# Mutating a nanobody against a RelE/ParE family toxin

The target is a type II toxin-antitoxin system RelE/ParE family toxin from the Bacteroidota/Chlorobiota group.

Target sequence: MEYYQEAWDFLMRVDEKTRAKIADNITKASCTLDPKLLKKLTGEVWEFRTLYNSKQYRMLAFWDKRDKEQTLVIATHGFVKKVGKVPQKEIDKTTNIMKEYFNNKK

Starting nanobody, numbered sequentially rather than by an antibody scheme: QVQLVESGGGLVQAGGSLRLSCAASGIAVSNYAFGWYRQAPGKERELVAGILRDGIHTYYADSVKGRFTISRDNAKNTVYLQMNSLKPEDTAVYYCAAIVGSYPDDNYWGQGTQVTVSS

A model of the two together, with the target as the first chain:
């Protein structure tokens, strides 16, 4: 599980209990298809979902499956979701980061 | 009293490797997220790698991705930074920090260890 700087900074801004809950749910979601924890938004963009202390935390991500033996989950950024669906600007941000990621060599 | 002690720094040729250790006392490393930071002369301190309490969730700065690996050994109460394929631009004082709050001043900091990479 790898984080872009914005995603890491988001985790560092929340308290330790919230951070632990978000991390646990992301780890759990990697093993399940529970729509409470992980949802496909569009194309190749996914959201990890955490409900904690009445706040809806979201971590947007994509997957690098080029290595058959090791699928890598790449978190791009996080936010607290307001009522309604995830704004298109957040989805576009992850899409752009993913395009740059796959265009760059490791 | 909380104390973080870095070790494993030194002089190394470009392309070489070093392993830094951050031995903790007065706290259990299992209770904290940790970061490795570095500061070169005339530059601001920068975060180079981070690890959450679970040892699974990690961060690497773009300049060190694929070369550096952060890890933790809770039984030894120690956090590590494996540095491979070292470059002269990696020359800095390296600090470990136990993340306590949202501000760097809230963290527990080590005194640092010098890493010097010759070309």
């Amino acid at each position: 599980m790898e984080y872009y700087q914005e995603a890491w900074d988001f985790l560092m801004r929340v308290d330790e209990k919230t951070r632990a809950k978000i991390a646990d749910n992301i780890t759990k979601a990697s093993c399940t298809l529970d729509p409470k924890l992980l949802k496909k938004l569009t194309g190749e963009v996914w959201e990890f979902r955490t409900l904690y202390n009445s706040k809806q935390y979201r971590m947007l991500a994509f997957w690098d499956k080029r290595d058959k033996e090791q699928t890598l989950v790449i978190a791009t950024h996080g936010f607290v979701k307001k009522v309604g669906k995830v704004p298109q600007k957040e989805i576009d941000k992850t899409t752009n980061i993913m395009k740059e990621y796959f265009n760059n060599k490791k | 009293q909380v104390q973080l002690v870095e070790s494993g720094g030194g002089l190394v040729q470009a392309g070489g490797s070093l392993r830094l250790s951050c031995a903790a006392s007065g706290i259990a490393v299992s209770n904290y997220a940790f970061g490795w930071y570095r500061q070169a002369p005339g530059k601001e301190r920068e975060l180079v790698a981070g690890i959450l309490r679970d040892g699974i969730h990690t961060y690497y700065a773009d300049s060190v991705k694929g070369r550096f690996t952060i890890s933790r050994d809770n039984a030894k109460n120690t956090v590590y930074l494996q540095m491979n394929s070292l470059k002269p631009e990696d020359t800095a004082v390296y600090y470990c920090a136990a993340i306590v709050g949202s501000y760097p001043d809230d963290n527990y900091w080590g005194q640092g260890t010098q890493v010097t990479v010759s070309s």

Every structure and binding outcome here is computed, not measured.

## p.Gly50Pro

Q: Should the binder's p.Gly50Pro be avoided?

A: Yes, predicted binding drops sharply against the reference, the best design so far, which for now is the starting nanobody. Gly50, in the CDR2 loop, grazes target Trp8, and with proline the binder finds no reliable pose. The rigid ring may distort the backbone.

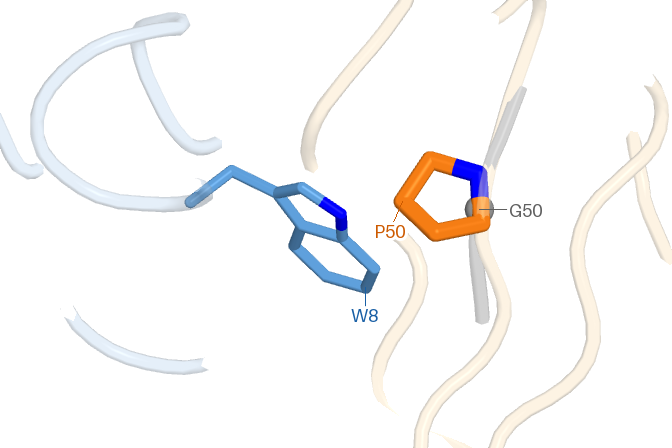
p.Gly50Pro overlaid on the reference pose near Trp8, with old side chains gray, new ones orange and target residues blue. These views use one predicted model apiece and draw its polar contacts as dashes; some don't hold up in repeat predictions, and the text doesn't count them.

## p.Ile51Leu + p.Leu52Lys

Q: Does this CDR2 pair make the binder less effective?

A: Yes, far less, by prediction. Ile51 only brushes target Trp8, while Leu52 rests against Trp8 and Arg19. The variant has no dependable placement. Lysine's charge beside Arg19 could be responsible, though neither mutation is tested alone.

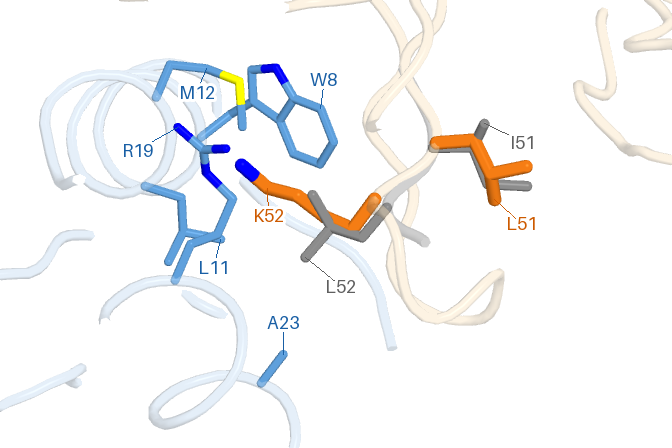
p.Ile51Leu + p.Leu52Lys overlaid on the reference pose near target Trp8 and Arg19.

## p.Asp54Leu

Q: After p.Asp54Leu, does the binder bind more or less avidly?

A: Much less avidly, the model suggests. Asp54 in CDR2 skims target Ala23 and Thr27, and leucine leaves the pose uncertain. Such faint contacts explain little; aspartate may help shape the loop.

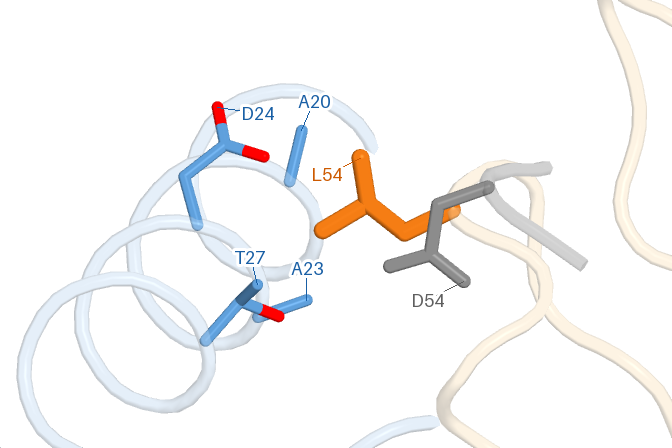
p.Asp54Leu overlaid on the reference pose near target Ala23 and Thr27.

## p.His57Gly + p.Tyr59Arg

Q: Should this CDR2 combination be avoided?

A: Not necessarily; it is predicted to be about neutral, and the reference stays. Glycine gives up His57's hydrogen bonds to target Tyr3, Ala23 and Thr27, along with its packing. Arg59 keeps tyrosine's contacts with target Tyr4, Gln5 and Trp8, and adds hydrogen bonds to Gln5 and the Tyr3 backbone. Binder Leu47 and Leu52 gain packing, while Arg53 loses its salt bridge to target Glu16. Gains and losses plausibly cancel.

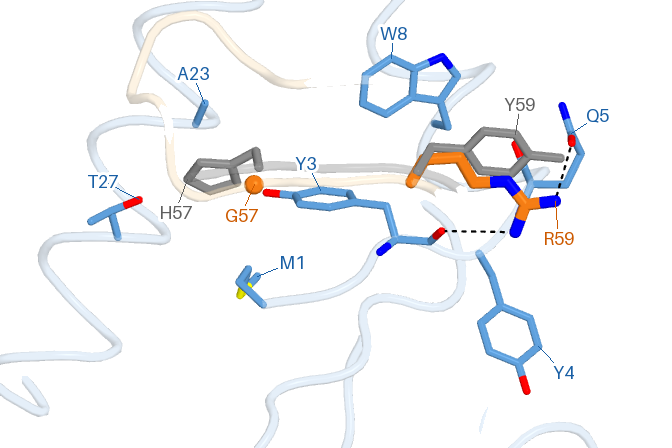
p.His57Gly + p.Tyr59Arg near target Tyr3, Gln5, Trp8 and Thr27.

## p.Ala28Thr + p.Val29Phe + p.Arg53Lys + p.Ser102Pro

Q: Do these mutations leave the binder less effective?

A: Yes, computed binding weakens. CDR1's Ala28 and Val29 have no lasting target contact, Arg53 pairs with target Glu16, and CDR3's Ser102 grazes target Met12 and Arg13. Lysine preserves the charge, yet no clear pose emerges, and the cause cannot be isolated.

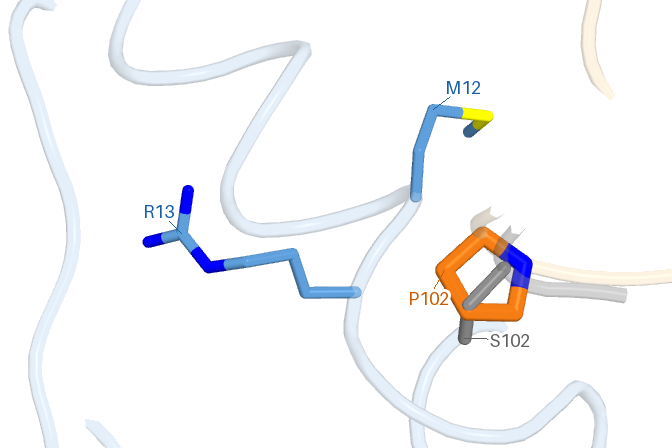
p.Ser102Pro overlaid on the reference pose near target Met12 and Arg13.

## p.Arg53Glu + p.His57Tyr

Q: With this pair, is binding more or less avid?

A: Far less avid, as modelled, with no trustworthy pose. The pair reverses the charge facing target Glu16 and enlarges the ring that hydrogen-bonds to target Tyr3, Ala23 and Thr27. Either could contribute.

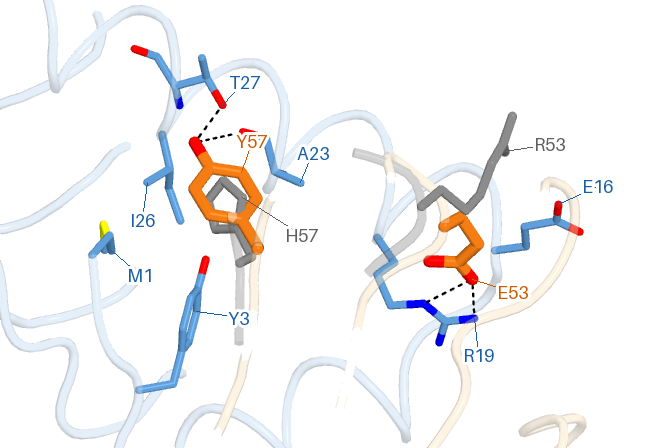
p.Arg53Glu + p.His57Tyr near target Tyr3, Glu16, Arg19 and Thr27.

## p.Leu52Phe + p.Asp54Asn + p.Ser102Asp + p.Asn107Asp

Q: Is this set one to avoid?

A: Yes, predicted binding falls and the placement becomes doubtful. Asp54 and Ser102 touch the target only lightly, and CDR3's Asn107 has no steady partner. Phenylalanine may fit poorly where Leu52 meets target Trp8 and Arg19, but that is untested alone.

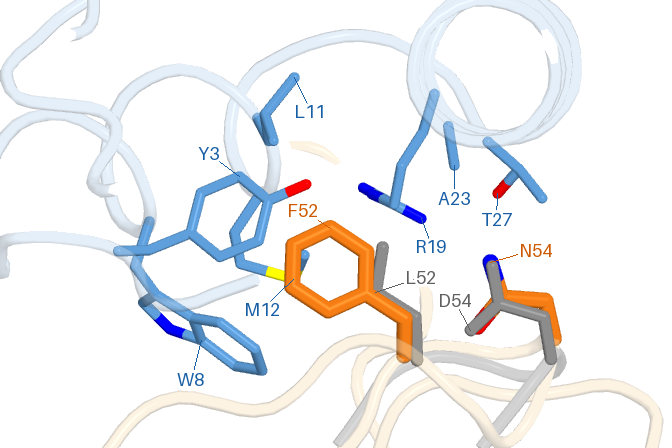
p.Leu52Phe + p.Asp54Asn near target Trp8, Arg19, Ala23 and Thr27.

## p.Arg53Tyr + p.Thr58Asn + p.Tyr59Thr + p.Ser102Arg

Q: Does this variant bind less effectively?

A: Yes, much less, in the prediction, and it has no settled pose. The reference uses Arg53 against target Glu16, Thr58's backbone against Tyr3, and Tyr59 against Tyr4, Gln5 and Trp8. Losing both a charge and an aromatic surface may be costly, and Arg102 could repel target Arg13.

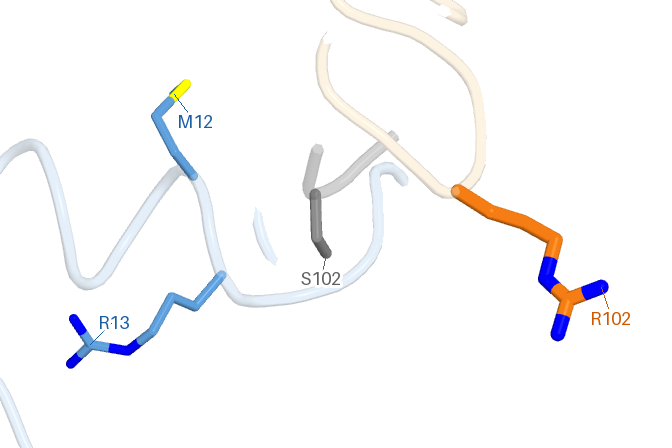
p.Ser102Arg overlaid on the reference pose near target Met12 and Arg13.

## p.Gly50Val + p.Ile51Met + p.Leu52Tyr + p.Asp54Leu

Q: Is binding more or less avid after these CDR2 mutations?

A: Far less avid, by computation, with no credible arrangement. Positions 50 to 52 all adjoin target Trp8, so added bulk may crowd it. However, p.Asp54Leu is already damaging alone.

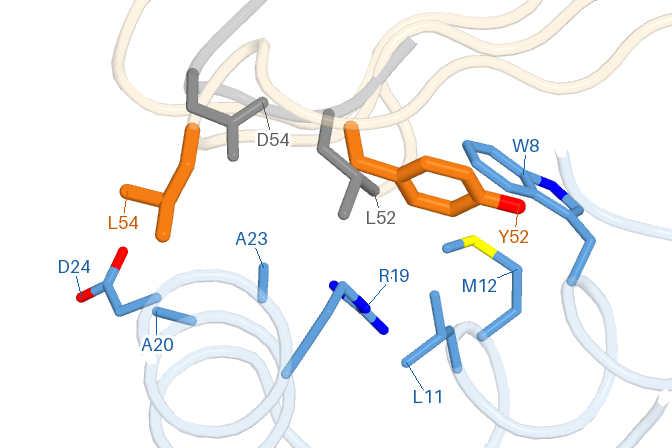
p.Leu52Tyr + p.Asp54Leu overlaid on the reference pose near target Trp8, Arg19 and Ala23.

## p.Gly50Tyr

Q: Should p.Gly50Tyr be avoided?

A: Yes, expected binding drops steeply. Glycine's light touch on target Trp8 gives way to an uncertain pose. Together with the proline result, this suggests the position needs glycine's small size or flexibility.

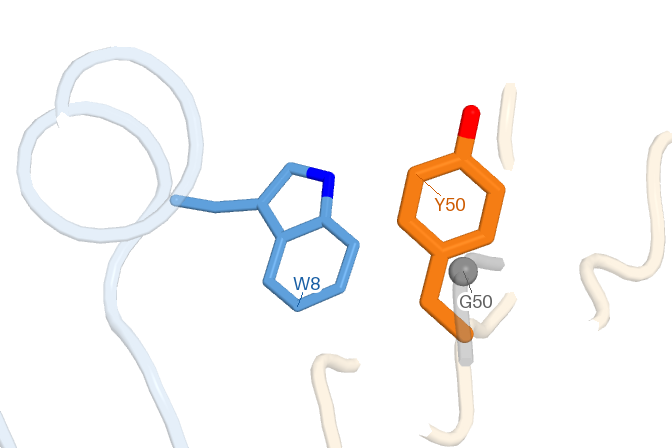
p.Gly50Tyr near target Trp8.

## p.Leu52Tyr + p.Tyr59Trp

Q: Do these larger side chains make the binder less effective?

A: Yes, far less, as predicted here. Leu52 and Tyr59 both lie against target Trp8, and the variant cannot be placed reliably. Enlarging both may overfill the space around that ring.

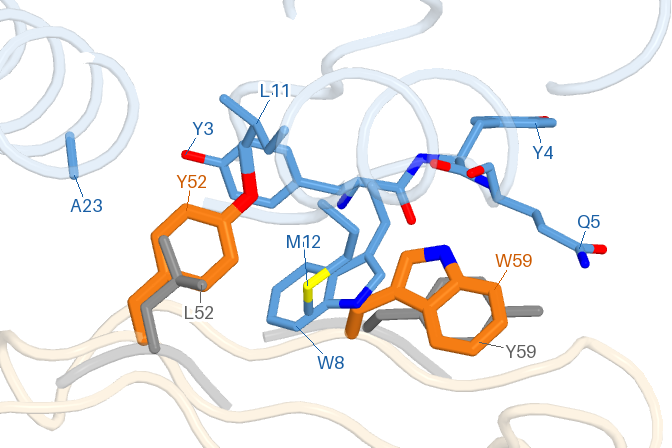
p.Leu52Tyr + p.Tyr59Trp near target Tyr3, Gln5 and Trp8.

## p.Ile99Val + p.Asn107Asp

Q: After this CDR3 pair, does the binder bind more or less avidly?

A: Much more avidly, the model suggests, and this becomes the reference. Ile99 only grazes target Met12, whereas the shorter valine nestles against it, perhaps allowing a closer hydrophobic fit. Asp107, like asparagine, has no steady partner. Framework Lys65 gains a salt bridge to target Glu2, while His57 loses some packing and Thr58 its backbone bond to target Tyr3. Neither mutation can take sole credit.

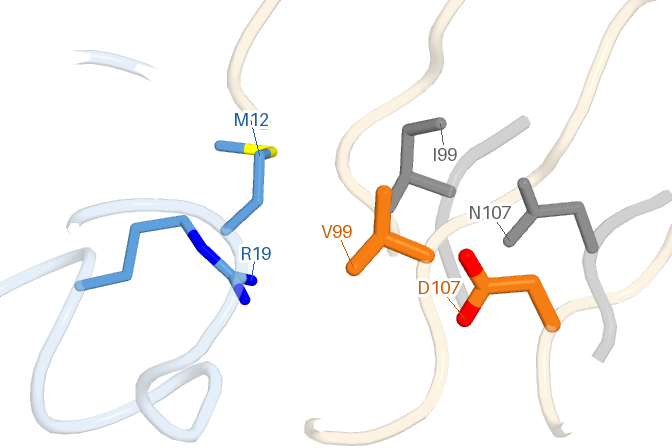
p.Ile99Val + p.Asn107Asp, with target Met12 and Arg19.

## p.Gly50Ser + p.His57Thr + p.Thr58Phe + p.Tyr59Trp

Q: Should this CDR2 set be avoided?

A: Yes, predicted binding falls sharply, leaving no convincing pose. His57 reaches target Tyr3, Ala23 and Thr27, which threonine may be too short to span. The other mutations all add bulk near target Trp8, so crowding is also plausible.

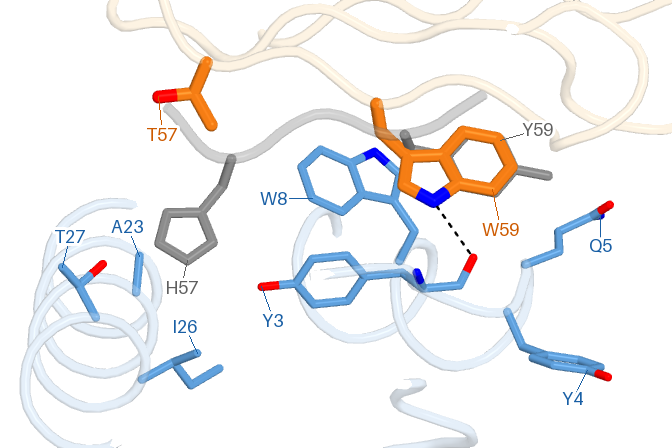
p.His57Thr + p.Tyr59Trp near target Tyr3, Trp8, Ala23 and Thr27.

## p.Arg53Glu

Q: Does p.Arg53Glu alone render the binder less effective?

A: No, it is predicted to be more effective, and becomes the reference. Position 53 swaps its salt bridge with target Glu16 for one with Arg19, so either charge can find a partner. The backbones of binder Gly101 and Tyr103 gain hydrogen bonds to target Arg13, though His57 loses its bonds to target Tyr3 and Ala23. The earlier loss with this mutation may therefore reflect p.His57Tyr or the different CDR3.

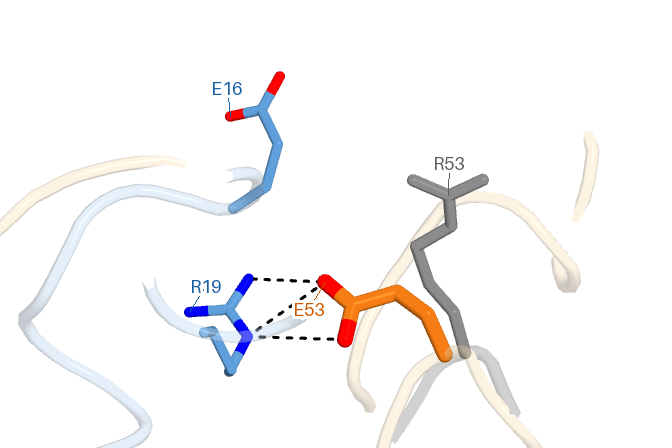
p.Arg53Glu near target Glu16 and Arg19.

## p.Tyr59Ile + p.Val99Tyr + p.Gly101Val + p.Asp107Leu

Q: With these mutations, is binding more or less avid?

A: Far less avid, as computed. Ile59 keeps target Tyr3 and Trp8 but loses Gln5, and Tyr99 still meets Met12. Val101 loses glycine's backbone bond to target Arg13, and Leu107 cannot keep the salt bridge that Asp107 now makes with it. Binder Tyr103 and Pro104 also release Arg13, so losing this arginine is a likely cause.

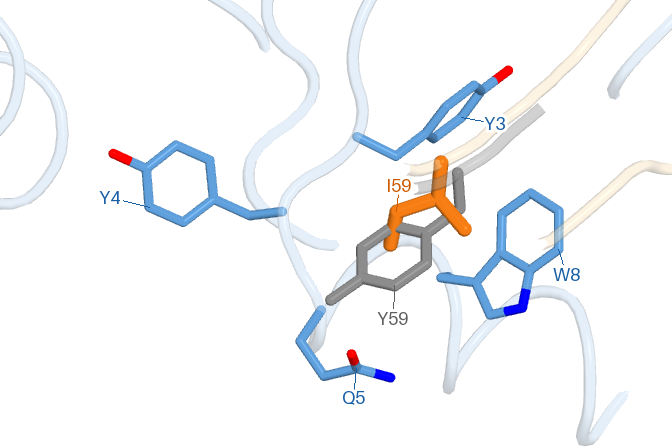
p.Tyr59Ile near target Tyr3, Tyr4, Gln5 and Trp8.

## p.Tyr103Asp

Q: Should CDR3's p.Tyr103Asp be avoided?

A: Not necessarily; predicted binding is about unchanged, and the reference stays. Aspartate finds no lasting partner, and the backbone bonds from binder positions 101 and 103 to target Arg13 disappear. Those particular bonds seem dispensable.

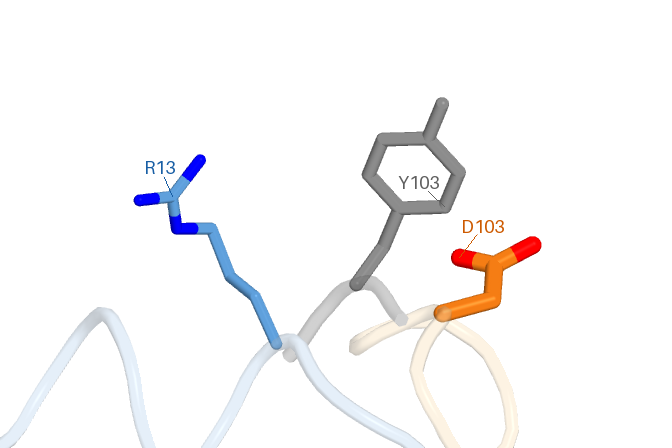
p.Tyr103Asp near target Arg13.

## p.Val29Phe + p.Val100Leu + p.Ser102Pro + p.Tyr103Asp

Q: Does this combination make the binder less effective?

A: No, more effective by prediction, and it becomes the reference. Val100 has no steady contact, but Leu100 lies against target Glu16, and its backbone bonds to Glu16 and Arg19. Where serine grazes target Arg13, Pro102 bonds to it through the backbone and rests on Arg13, Val14 and Asp15, replacing the hydrogen bonds lost from positions 101 and 103. Binder Glu53 and Val99 engage Arg19 further. Position 29 stays out of contact, and Asp103 only brushes Arg13.

Leucine and proline may settle CDR3 against the target, though neither is isolated. Pro102 also appears in an earlier, weaker variant, so context seems to matter.

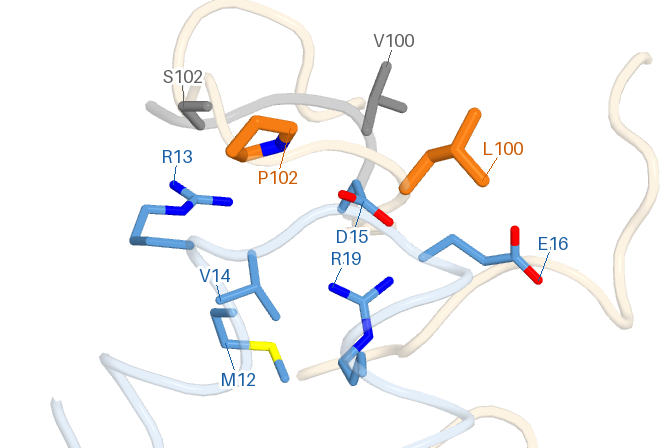
p.Val100Leu + p.Ser102Pro near target Arg13, Val14, Asp15, Glu16 and Arg19.

## The resulting design

The best design carries p.Val29Phe + p.Arg53Glu + p.Ile99Val + p.Val100Leu + p.Ser102Pro + p.Tyr103Asp + p.Asn107Asp. It is predicted to bind far better than the start, with a confidently modelled interface.

Final sequence: QVQLVESGGGLVQAGGSLRLSCAASGIAFSNYAFGWYRQAPGKERELVAGILEDGIHTYYADSVKGRFTISRDNAKNTVYLQMNSLKPEDTAVYYCAAVLGPDPDDDYWGQGTQVTVSS

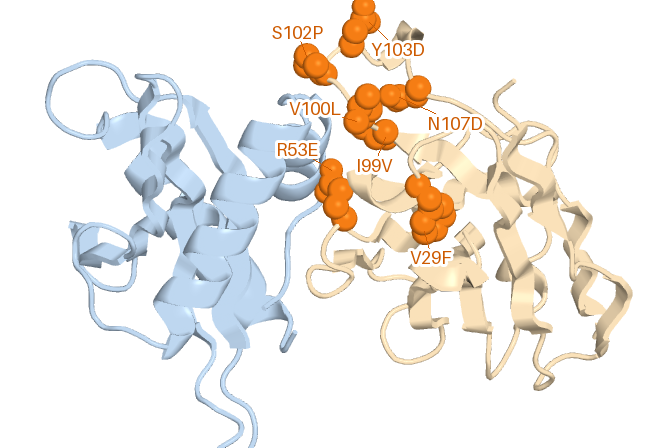
The final complex, with the target pale blue, the binder pale orange and mutated side chains as orange spheres.

## What this target wants

Around target Trp8, the predictions favor keeping binder Gly50, a medium-sized hydrophobic Leu52, and Tyr59, which also covers target Tyr3, Tyr4 and Gln5. Binder His57 supplies a polar ring for target Tyr3, Ala23 and Thr27, although glycine there is tolerated alongside Arg59.

For target Met12, they favor small hydrophobic partners, binder Ala33 and Val99. Opposite charges suit the charged sites: binder Glu53 for target Arg19, Asp107 for Arg13, and Lys65 for Glu2. They also favor a CDR3 that lies along target Arg13 to Arg19, with packing from Leu100, Pro102 and Pro104 and backbone hydrogen bonds from positions 99, 100 and 102.

The predictions argue against replacing binder Gly50 or putting leucine at 54. Less certainly, since these mutations come in groups, they disfavor lysine or aromatics at 52, tryptophan at 59, and combinations that release target Arg13.